Mutations in a minibinder against a bacterial DUF433 protein

The target is a DUF433 domain-containing protein from bacteria.

Target sequence: MNWRDYITTDSKILNGKPIIKSTRISVELILELFALGWTYEMIFESYPQLSIEQIRSVFLFLKENLETDRYFSFAKTA

Starting minibinder sequence: MLVEIVIRYLDDGEPKVKRWIIEDDKLDDIAEELKRYADRYFSGGYGIDSANVFFNPIRVAIRKRVPLLSLSALNATVTVRLLNQ

Computed backbone of the complex, before any changes:
Amino acid sequence: MNWRDYITTDSKILNGKPIIKSTRISVELILELFALGWTYEMIFESYPQLSIEQIRSVFLFLKENLETDRYFSFAKTA
Amino acid sequence: MLVEIVIRYLDDGEPKVKRWIIEDDKLDDIAEELKRYADRYFSGGYGIDSANVFFNPIRVAIRKRVPLLSLSALNATVTVRLLNQ
């Protein structure tokens, strides 16, 4: 599975935030729902047009970004 | 059971708040108003799909009795709280 088949950006959609292709559903939105404790069932009930492959691609996209770049900083003092 | 729905949004750069308190089976009573806020403030101007993108999670949260602590979009944040506690 290659996330590049499912994830894209478009400057006219959410100011270029990563989205699932052919939708206006951002990677960030999917992550936020999971972080809030949502299940796959609840996500698919909200967005019946989504497939499991599209959701899995979100995680593969993030994994590759962590592998190639320092994505965020944990160490910061006041 | 009562449910509180709060939308915090920016209107021409100024922070605003819209709040509803409804019975959990009365979401349809405010659906058109709520979708107008979603269309205007959450979508970045991308039309009907953004209203559904935002409205559907609210409906599911209420039905499943799961609070929506904060769901953000470009110009707004929505919170759904269950007032049964």

All structures and effects on binding described here are computed predictions, not measurements.

What happens with glutamate in place of Ala61? In the starting design, which serves as the reference, this alanine sits in the binder's second helix and just grazes target Trp38.

Prediction: The variant is much less likely to bind, by the model, and has no reliable bound structure. A larger, charged side chain probably fits poorly beside the tryptophan ring.

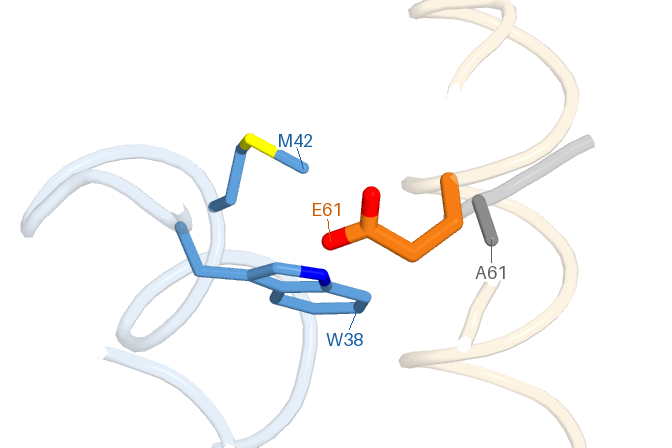
Glutamate in place of Ala61, overlaid on the reference pose near target Trp38 and Met42, with the old side chain gray, the new one orange and target residues blue. Here and below, any dashes link polar atoms that lie close in one sampled model; some don't hold up in repeat predictions, and the text doesn't count them.

How does the binder fare with phenylalanine in place of Val60 and glutamate in place of Leu69? Val60, in the second helix, nestles among target Trp38, Met42, Glu45 and Ser46. Leu69, in the third strand, rests against target Leu36.

Prediction: Affinity is computed to be much lower, and the binder's placement is uncertain. The ring may crowd a snug site, or the carboxylate may spoil a nonpolar contact.

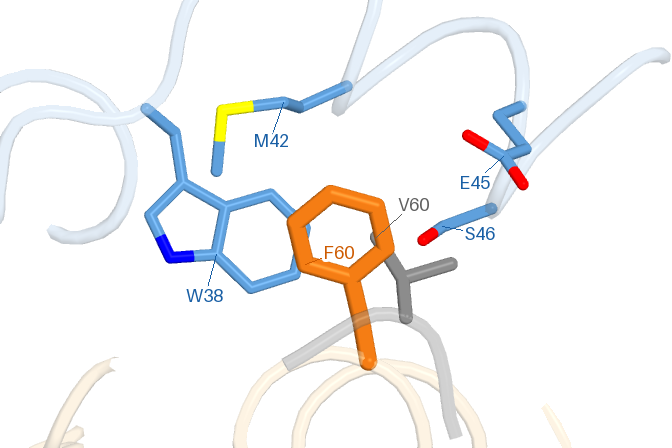
Phenylalanine in place of Val60, with target Trp38, Met42, Glu45 and Ser46.

What about leucine in place of Val53 and arginine in place of Val60? Both lie in the second helix, where Val53 makes a backbone hydrogen bond to target Tyr47 and Val60 fills the site beside target Trp38.

Prediction: Binding is far less likely, by the model, and no dependable complex emerges. Arginine may be too long and polar for the valine's site, though Leu53 could share the blame.

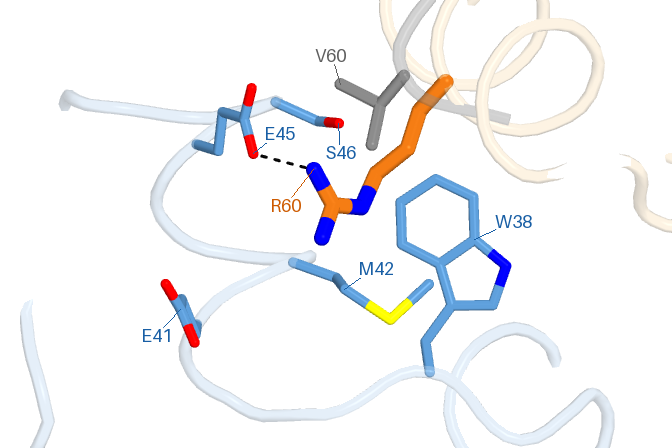
Arginine in place of Val60, with target Trp38, Glu41, Met42, Glu45 and Ser46.

What follows from methionine in place of Ser43 and lysine in place of Asn56? Ser43, in the first helix, only brushes target Leu14. Asn56, in the second, lies against target Ser46 and hydrogen-bonds to its backbone.

Prediction: The modelled affinity is much lower, with no trustworthy bound structure. Lysine may be unable to reproduce asparagine's short-reach hydrogen bond, but this variant alone cannot separate the two mutations.

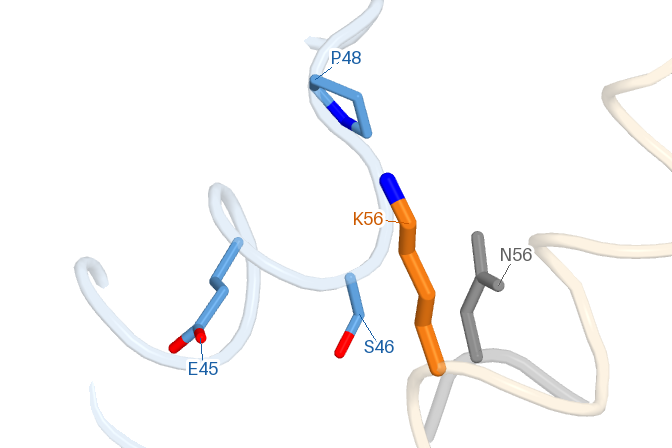
Lysine in place of Asn56, with target Glu45, Ser46 and Pro48.

What does alanine in place of Leu74 do? This binder loop residue leans on target Leu14 and Asn15.

Prediction: Expected affinity is about the same, and the reference stays. Ala74 makes no lasting contact. Binder Ala61 now meets target Trp38, while binder Lys64, Val66 and Leu68 lose contacts with target Glu41, Met42 and Trp38, respectively. The leucine's packing seems to contribute little.

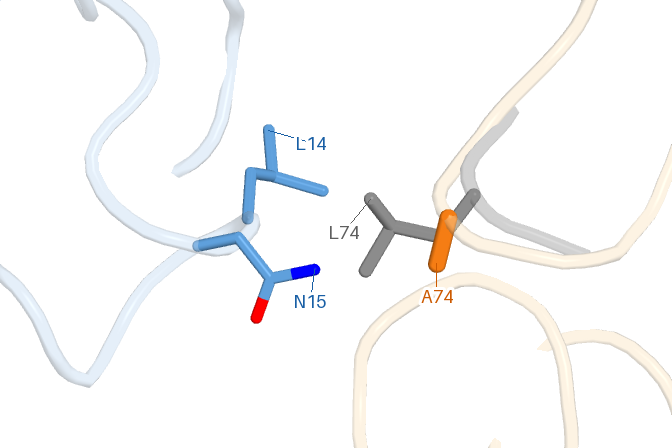
Alanine in place of Leu74, with target Leu14 and Asn15.

What is the effect of valine in place of Ala61 and proline in place of Arg63? In the second helix, Ala61 lightly touches target Trp38, and Arg63 forms a salt bridge with target Glu45.

Prediction: The model finds binding much less likely and cannot place the binder reliably. Proline removes the charge and tends to break helices, while branched valine may crowd the tryptophan. Either could be responsible.

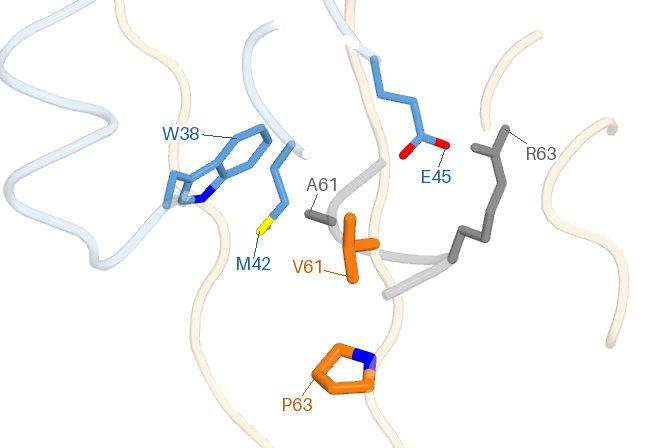
Valine in place of Ala61 and proline in place of Arg63, overlaid on the reference pose near target Trp38, Met42 and Glu45.

How do serine in place of Asn56 and phenylalanine in place of Ser70 compare with the reference? Asn56 hydrogen-bonds to the backbone of target Ser46, and Ser70, in the third strand, skims target Glu32 and Leu36.

Prediction: Computed affinity is lower, and the bound arrangement is unclear. Serine may be too short to keep the hydrogen bond, although the new ring's part is unknown.

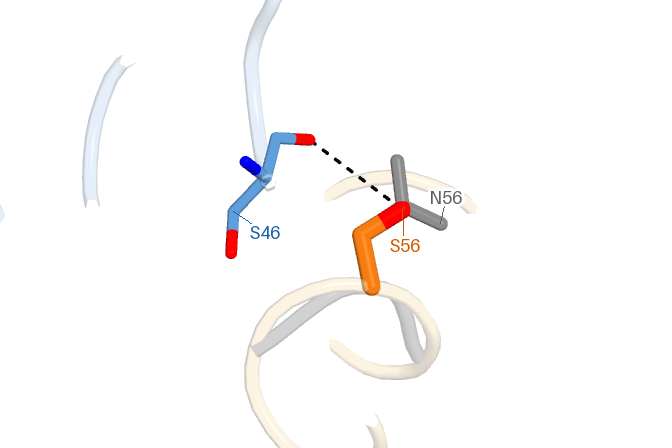
Serine in place of Asn56, with target Ser46.

What happens with methionine in place of Ser43 on its own? The serine, in the first helix, scarcely reaches target Leu14.

Prediction: Modelled affinity is much higher, and this variant becomes the reference. Met43 lies against target Arg24, probably because its long, flexible side chain can cover the arginine's hydrocarbon stem. Binder Val53, Phe54 and Ala61 gain contacts with target Arg24, Leu29 and Trp38, respectively, while some other packing against target Met42 and Trp38 is lost. The result implicates Lys56 in the earlier pairing with this mutation.

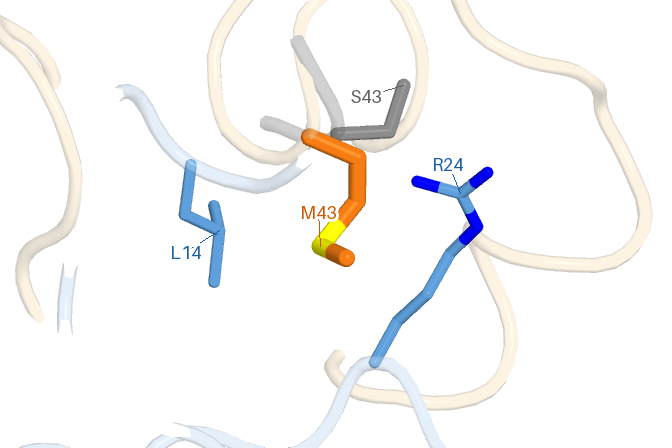
Methionine in place of Ser43, with target Leu14 and Arg24.

With Met43 carried forward, what does tyrosine in place of Phe54 do? This second-helix ring rests on target Leu29.

Prediction: The variant is about as likely to bind, by the model, and is not kept. Tyr54 holds the same contact, suggesting that the ring matters more than the hydroxyl. Binder Ser50 gains a hydrogen bond to target Arg24, while binder Pro57 and Ala61 lose packing against target Ser46 and Trp38, respectively.

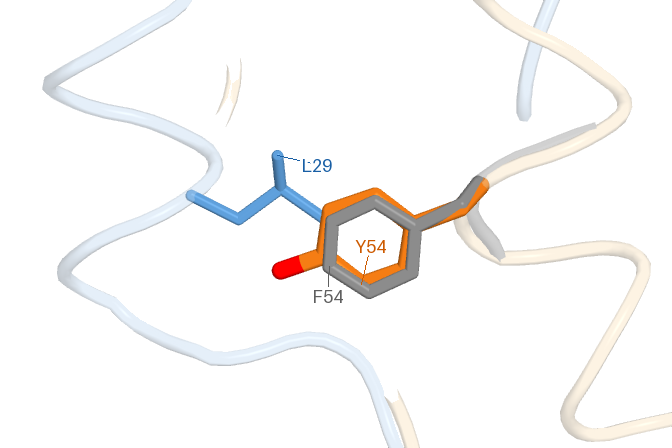
Tyrosine in place of Phe54, with target Leu29.

What about valine in place of Met43 and arginine in place of Ser72? Met43 lies against target Arg24, and Ser72, in the third strand, makes a backbone hydrogen bond to target Glu32.

Prediction: Affinity is expected to be lower. Val43 has no stable contact, and Arg72 only grazes target Glu32. Binder Tyr46 loses its hydrogen bond to target Lys12 and its packing on Arg24, and binder Leu71 leaves target Leu29. Valine probably lacks methionine's reach, but both mutations may contribute.

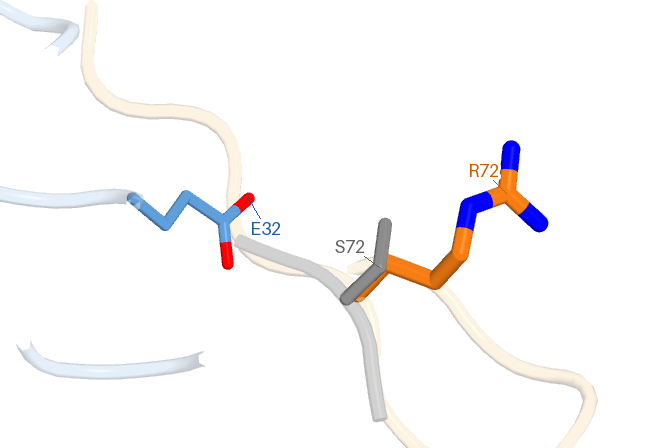
Arginine in place of Ser72, with target Glu32.

How does the design respond to tryptophan in place of Tyr46 and methionine in place of Leu71? Tyr46, in a loop, touches target Lys12 and Arg24 and hydrogen-bonds to the Lys12 backbone. Leu71, in the third strand, sits among target Leu29, Glu32 and Leu33.

Prediction: The pair has much lower predicted affinity. Of those contacts, Trp46 keeps only packing against target Lys12, and Met71 only against Leu29. Binder Leu69 also leaves target Trp38, though Val66 and Leu74 of the binder gain contacts. Tyrosine's hydroxyl, leucine's branched shape or both appear important.

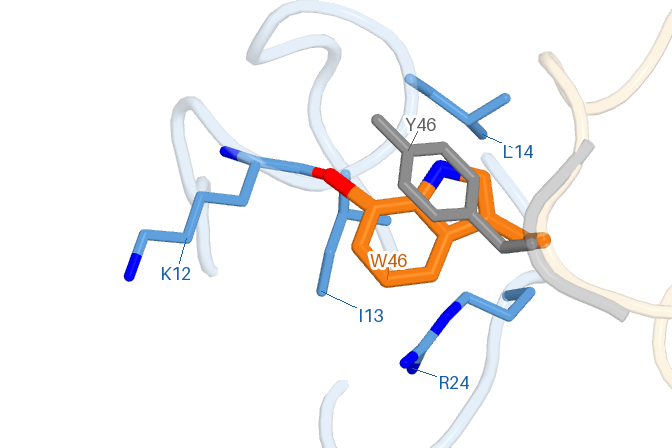
Tryptophan in place of Tyr46, with target Lys12, Ile13, Leu14 and Arg24.

What comes of methionine in place of Phe42 together with tyrosine in place of Phe54? Phe42, in the binder's first helix, is in faint contact with target Leu14, and Phe54 rests on target Leu29.

Prediction: This variant is more likely to bind, by the model, and both mutations enter the reference. The two positions keep their old contacts. Binder Ser72 gains a hydrogen bond to target Glu32, and binder Val53 leaves target Arg24. Since Tyr54 alone was neutral, the methionine probably helps, by itself or with the tyrosine, though its contacts do not show how.

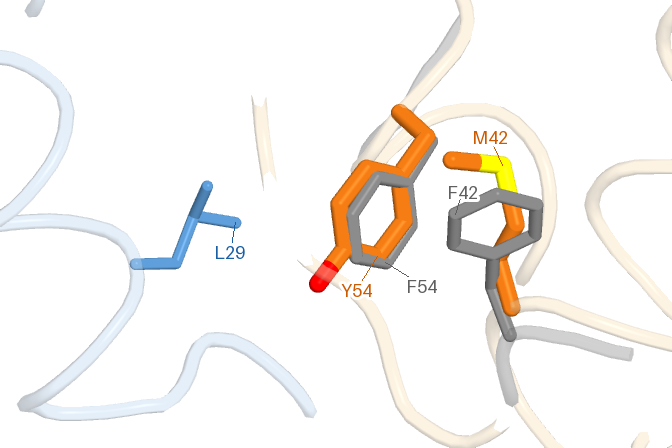
Tyrosine in place of Phe54 and methionine in place of Phe42, with target Leu29.

What happens with arginine in place of Tyr54 and valine in place of Ser70? Tyr54 covers target Leu29, whereas Ser70 hardly touches target Glu32 and Leu36.

Prediction: Computed affinity is far lower, and no reliable complex is found. Trading a ring for a charge beside a nonpolar leucine is a plausible cause, though Val70 may also matter.

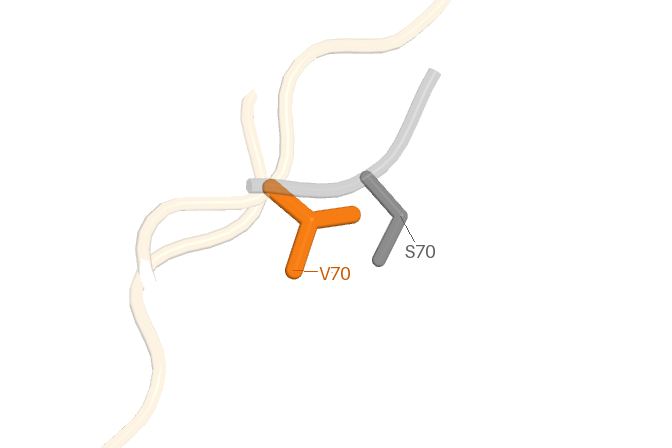
Valine in place of Ser70, with no target residue close enough to be drawn.

What is the effect of phenylalanine in place of Tyr54 and glutamine in place of Val60? Tyr54 contacts target Leu29, and Val60 fits among target Trp38, Met42, Glu45 and Ser46.

Prediction: By the model, binding is much less likely. Phe54 keeps its contact. Gln60 touches target Trp38 and hydrogen-bonds to Glu45 but gives up Met42 and Ser46. Binder Tyr46, Lys64 and Leu71 lose links to target Leu14, Glu41 and Leu33, respectively. The two rings were interchangeable earlier, so glutamine is the likelier culprit, its hydrogen bond apparently a poor trade for compact packing.

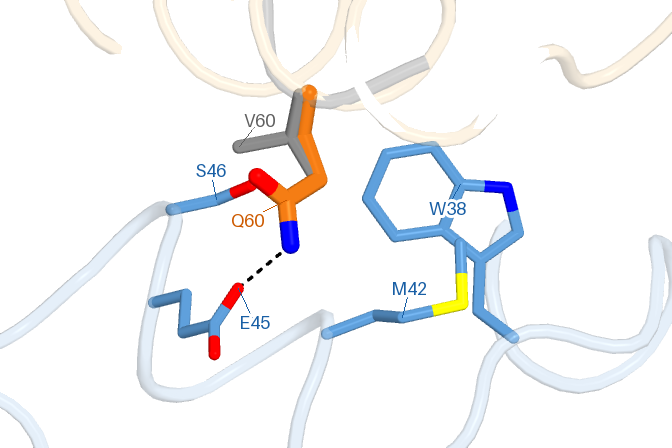
Glutamine in place of Val60, with target Trp38, Met42, Glu45 and Ser46.

What about arginine in place of Lys64 and histidine in place of Ser70? Lys64, in the second helix, forms salt bridges with target Glu41 and Glu45. Ser70 brushes target Glu32 and Leu36.

Prediction: Modelled affinity is higher, and this variant becomes the reference. Arg64 bridges only to target Glu45 but also lies against target Met42. His70 remains peripheral, and binder Ser72 loses its added hydrogen bond. Arginine may suit this spot by combining charge with a broad packing surface, but neither mutation can be credited alone.

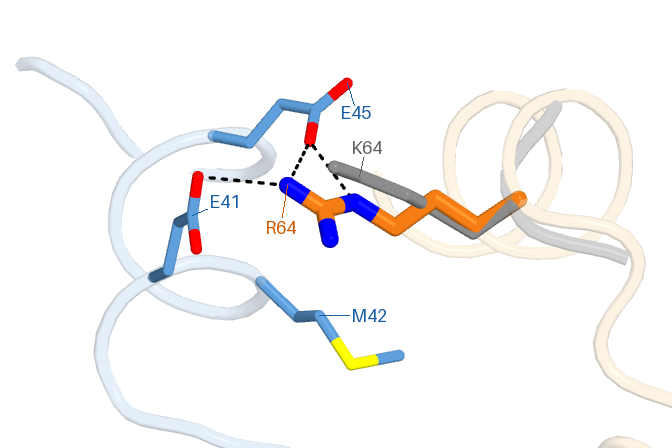
Arginine in place of Lys64, with target Glu41, Met42 and Glu45.

How does the binder fare with arginine in place of Ser72 and aspartate in place of Leu74? The Ser72 backbone hydrogen-bonds to target Glu32, and Leu74 touches target Asn15.

Prediction: Expected affinity is essentially unchanged, so the reference stays. Arg72 keeps the backbone bond and adds a salt bridge to target Glu32, while Asp74 pairs with target Lys17. Such bridges may gain little over leaving the charges in water. The tolerance of Arg72 here hints that Val43 caused the earlier decline.

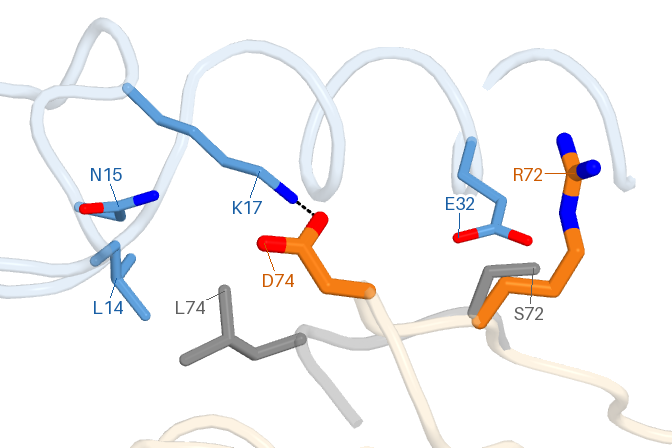
Aspartate in place of Leu74 and arginine in place of Ser72, with target Leu14, Asn15, Lys17 and Glu32.

What follows from isoleucine in place of Ala61 and phenylalanine in place of Arg64? Ala61 now sits against target Trp38, and Arg64 touches target Met42 and pairs with Glu45.

Prediction: The variant is far less likely to bind, by the model, and its position on the target is unresolved. Isoleucine may overfill the space beside the tryptophan, and phenylalanine cannot form the salt bridge.

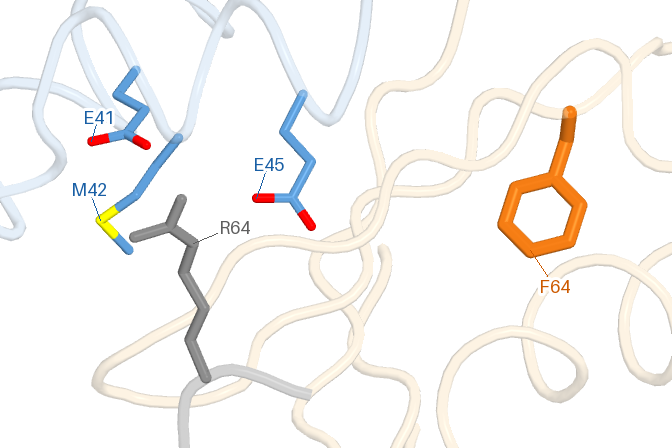
Phenylalanine in place of Arg64, overlaid on the reference pose near target Glu41, Met42 and Glu45.

What does arginine in place of Tyr54 do by itself? The tyrosine ring lies on target Leu29.

Prediction: Affinity is computed to be much lower, with no dependable bound structure. This mutation could therefore explain the earlier loss when it came with Val70. Target Leu29 appears to need an uncharged packing partner.

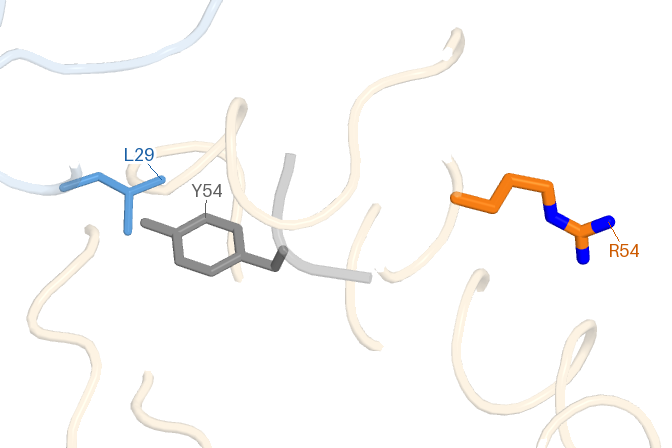
Arginine in place of Tyr54, overlaid on the reference pose near target Leu29.

What happens with isoleucine in place of Arg64 and lysine in place of Leu71? Arg64 engages target Met42 and Glu45, and Leu71 nestles among target Leu29, Glu32 and Leu33.

Prediction: The model rates binding much less likely and gives no reliable complex. Isoleucine forfeits the salt bridge, and lysine brings a charge to two target leucines, a cost that nearby Glu32 may not repay. Their separate effects are unknown.

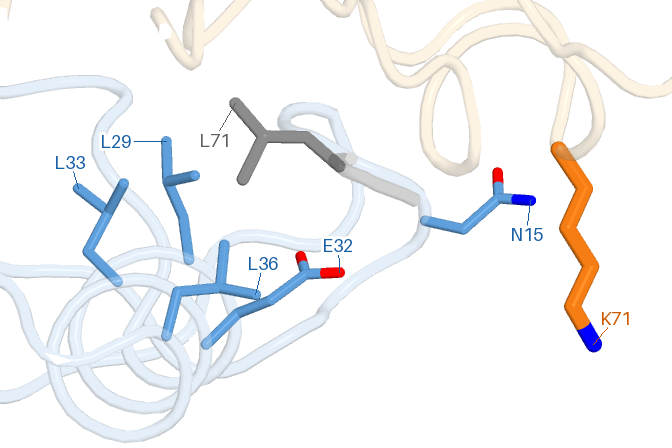
Lysine in place of Leu71, overlaid on the reference pose near target Asn15, Leu29, Glu32, Leu33 and Leu36.

The best design overall has methionine in place of both Phe42 and Ser43, tyrosine in place of Phe54, arginine in place of Lys64 and histidine in place of Ser70. Its predicted affinity is much higher than the starting design's, and its interface is modelled with confidence.

Final sequence: MLVEIVIRYLDDGEPKVKRWIIEDDKLDDIAEELKRYADRYMMGGYGIDSANVYFNPIRVAIRRRVPLLHLSALNATVTVRLLNQ

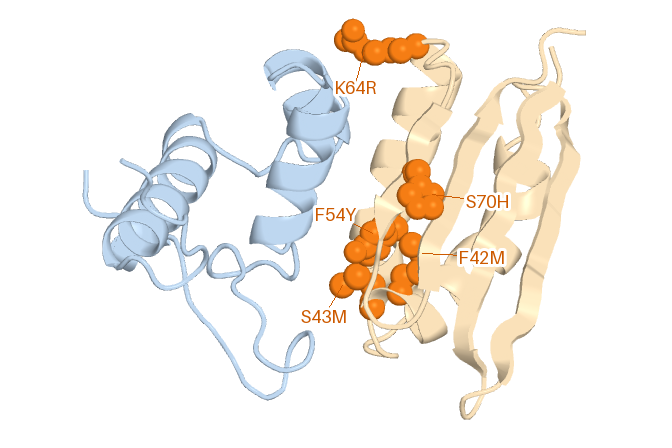
The whole final complex, with the target pale blue, the binder pale orange and side chains that differ from the start as orange spheres.

Against this target, the predictions favor close nonpolar packing edged by polar contacts. The clearest gain comes from methionine at binder position 43, long enough to reach target Arg24. Around target Leu29, they favor phenylalanine or tyrosine at binder position 54 and leucine at 71. Around target Trp38, they favor the binder's compact Val60 and Ala61, with Pro57 and Leu69 alongside.

The favored polar contacts, inferred from paired mutations, are hydrogen bonds from binder Tyr46 and Asn56 to the target backbone, and positive charges at binder positions 63 and 64 facing target Glu45. Binder Met42 and His70 accompany gains despite little contact, and position 74 is tolerant. The predictions argue against enlarging positions 60 and 61, placing charges against the target's leucines, putting proline at 63, or counting on extra salt bridges at the rim to raise affinity.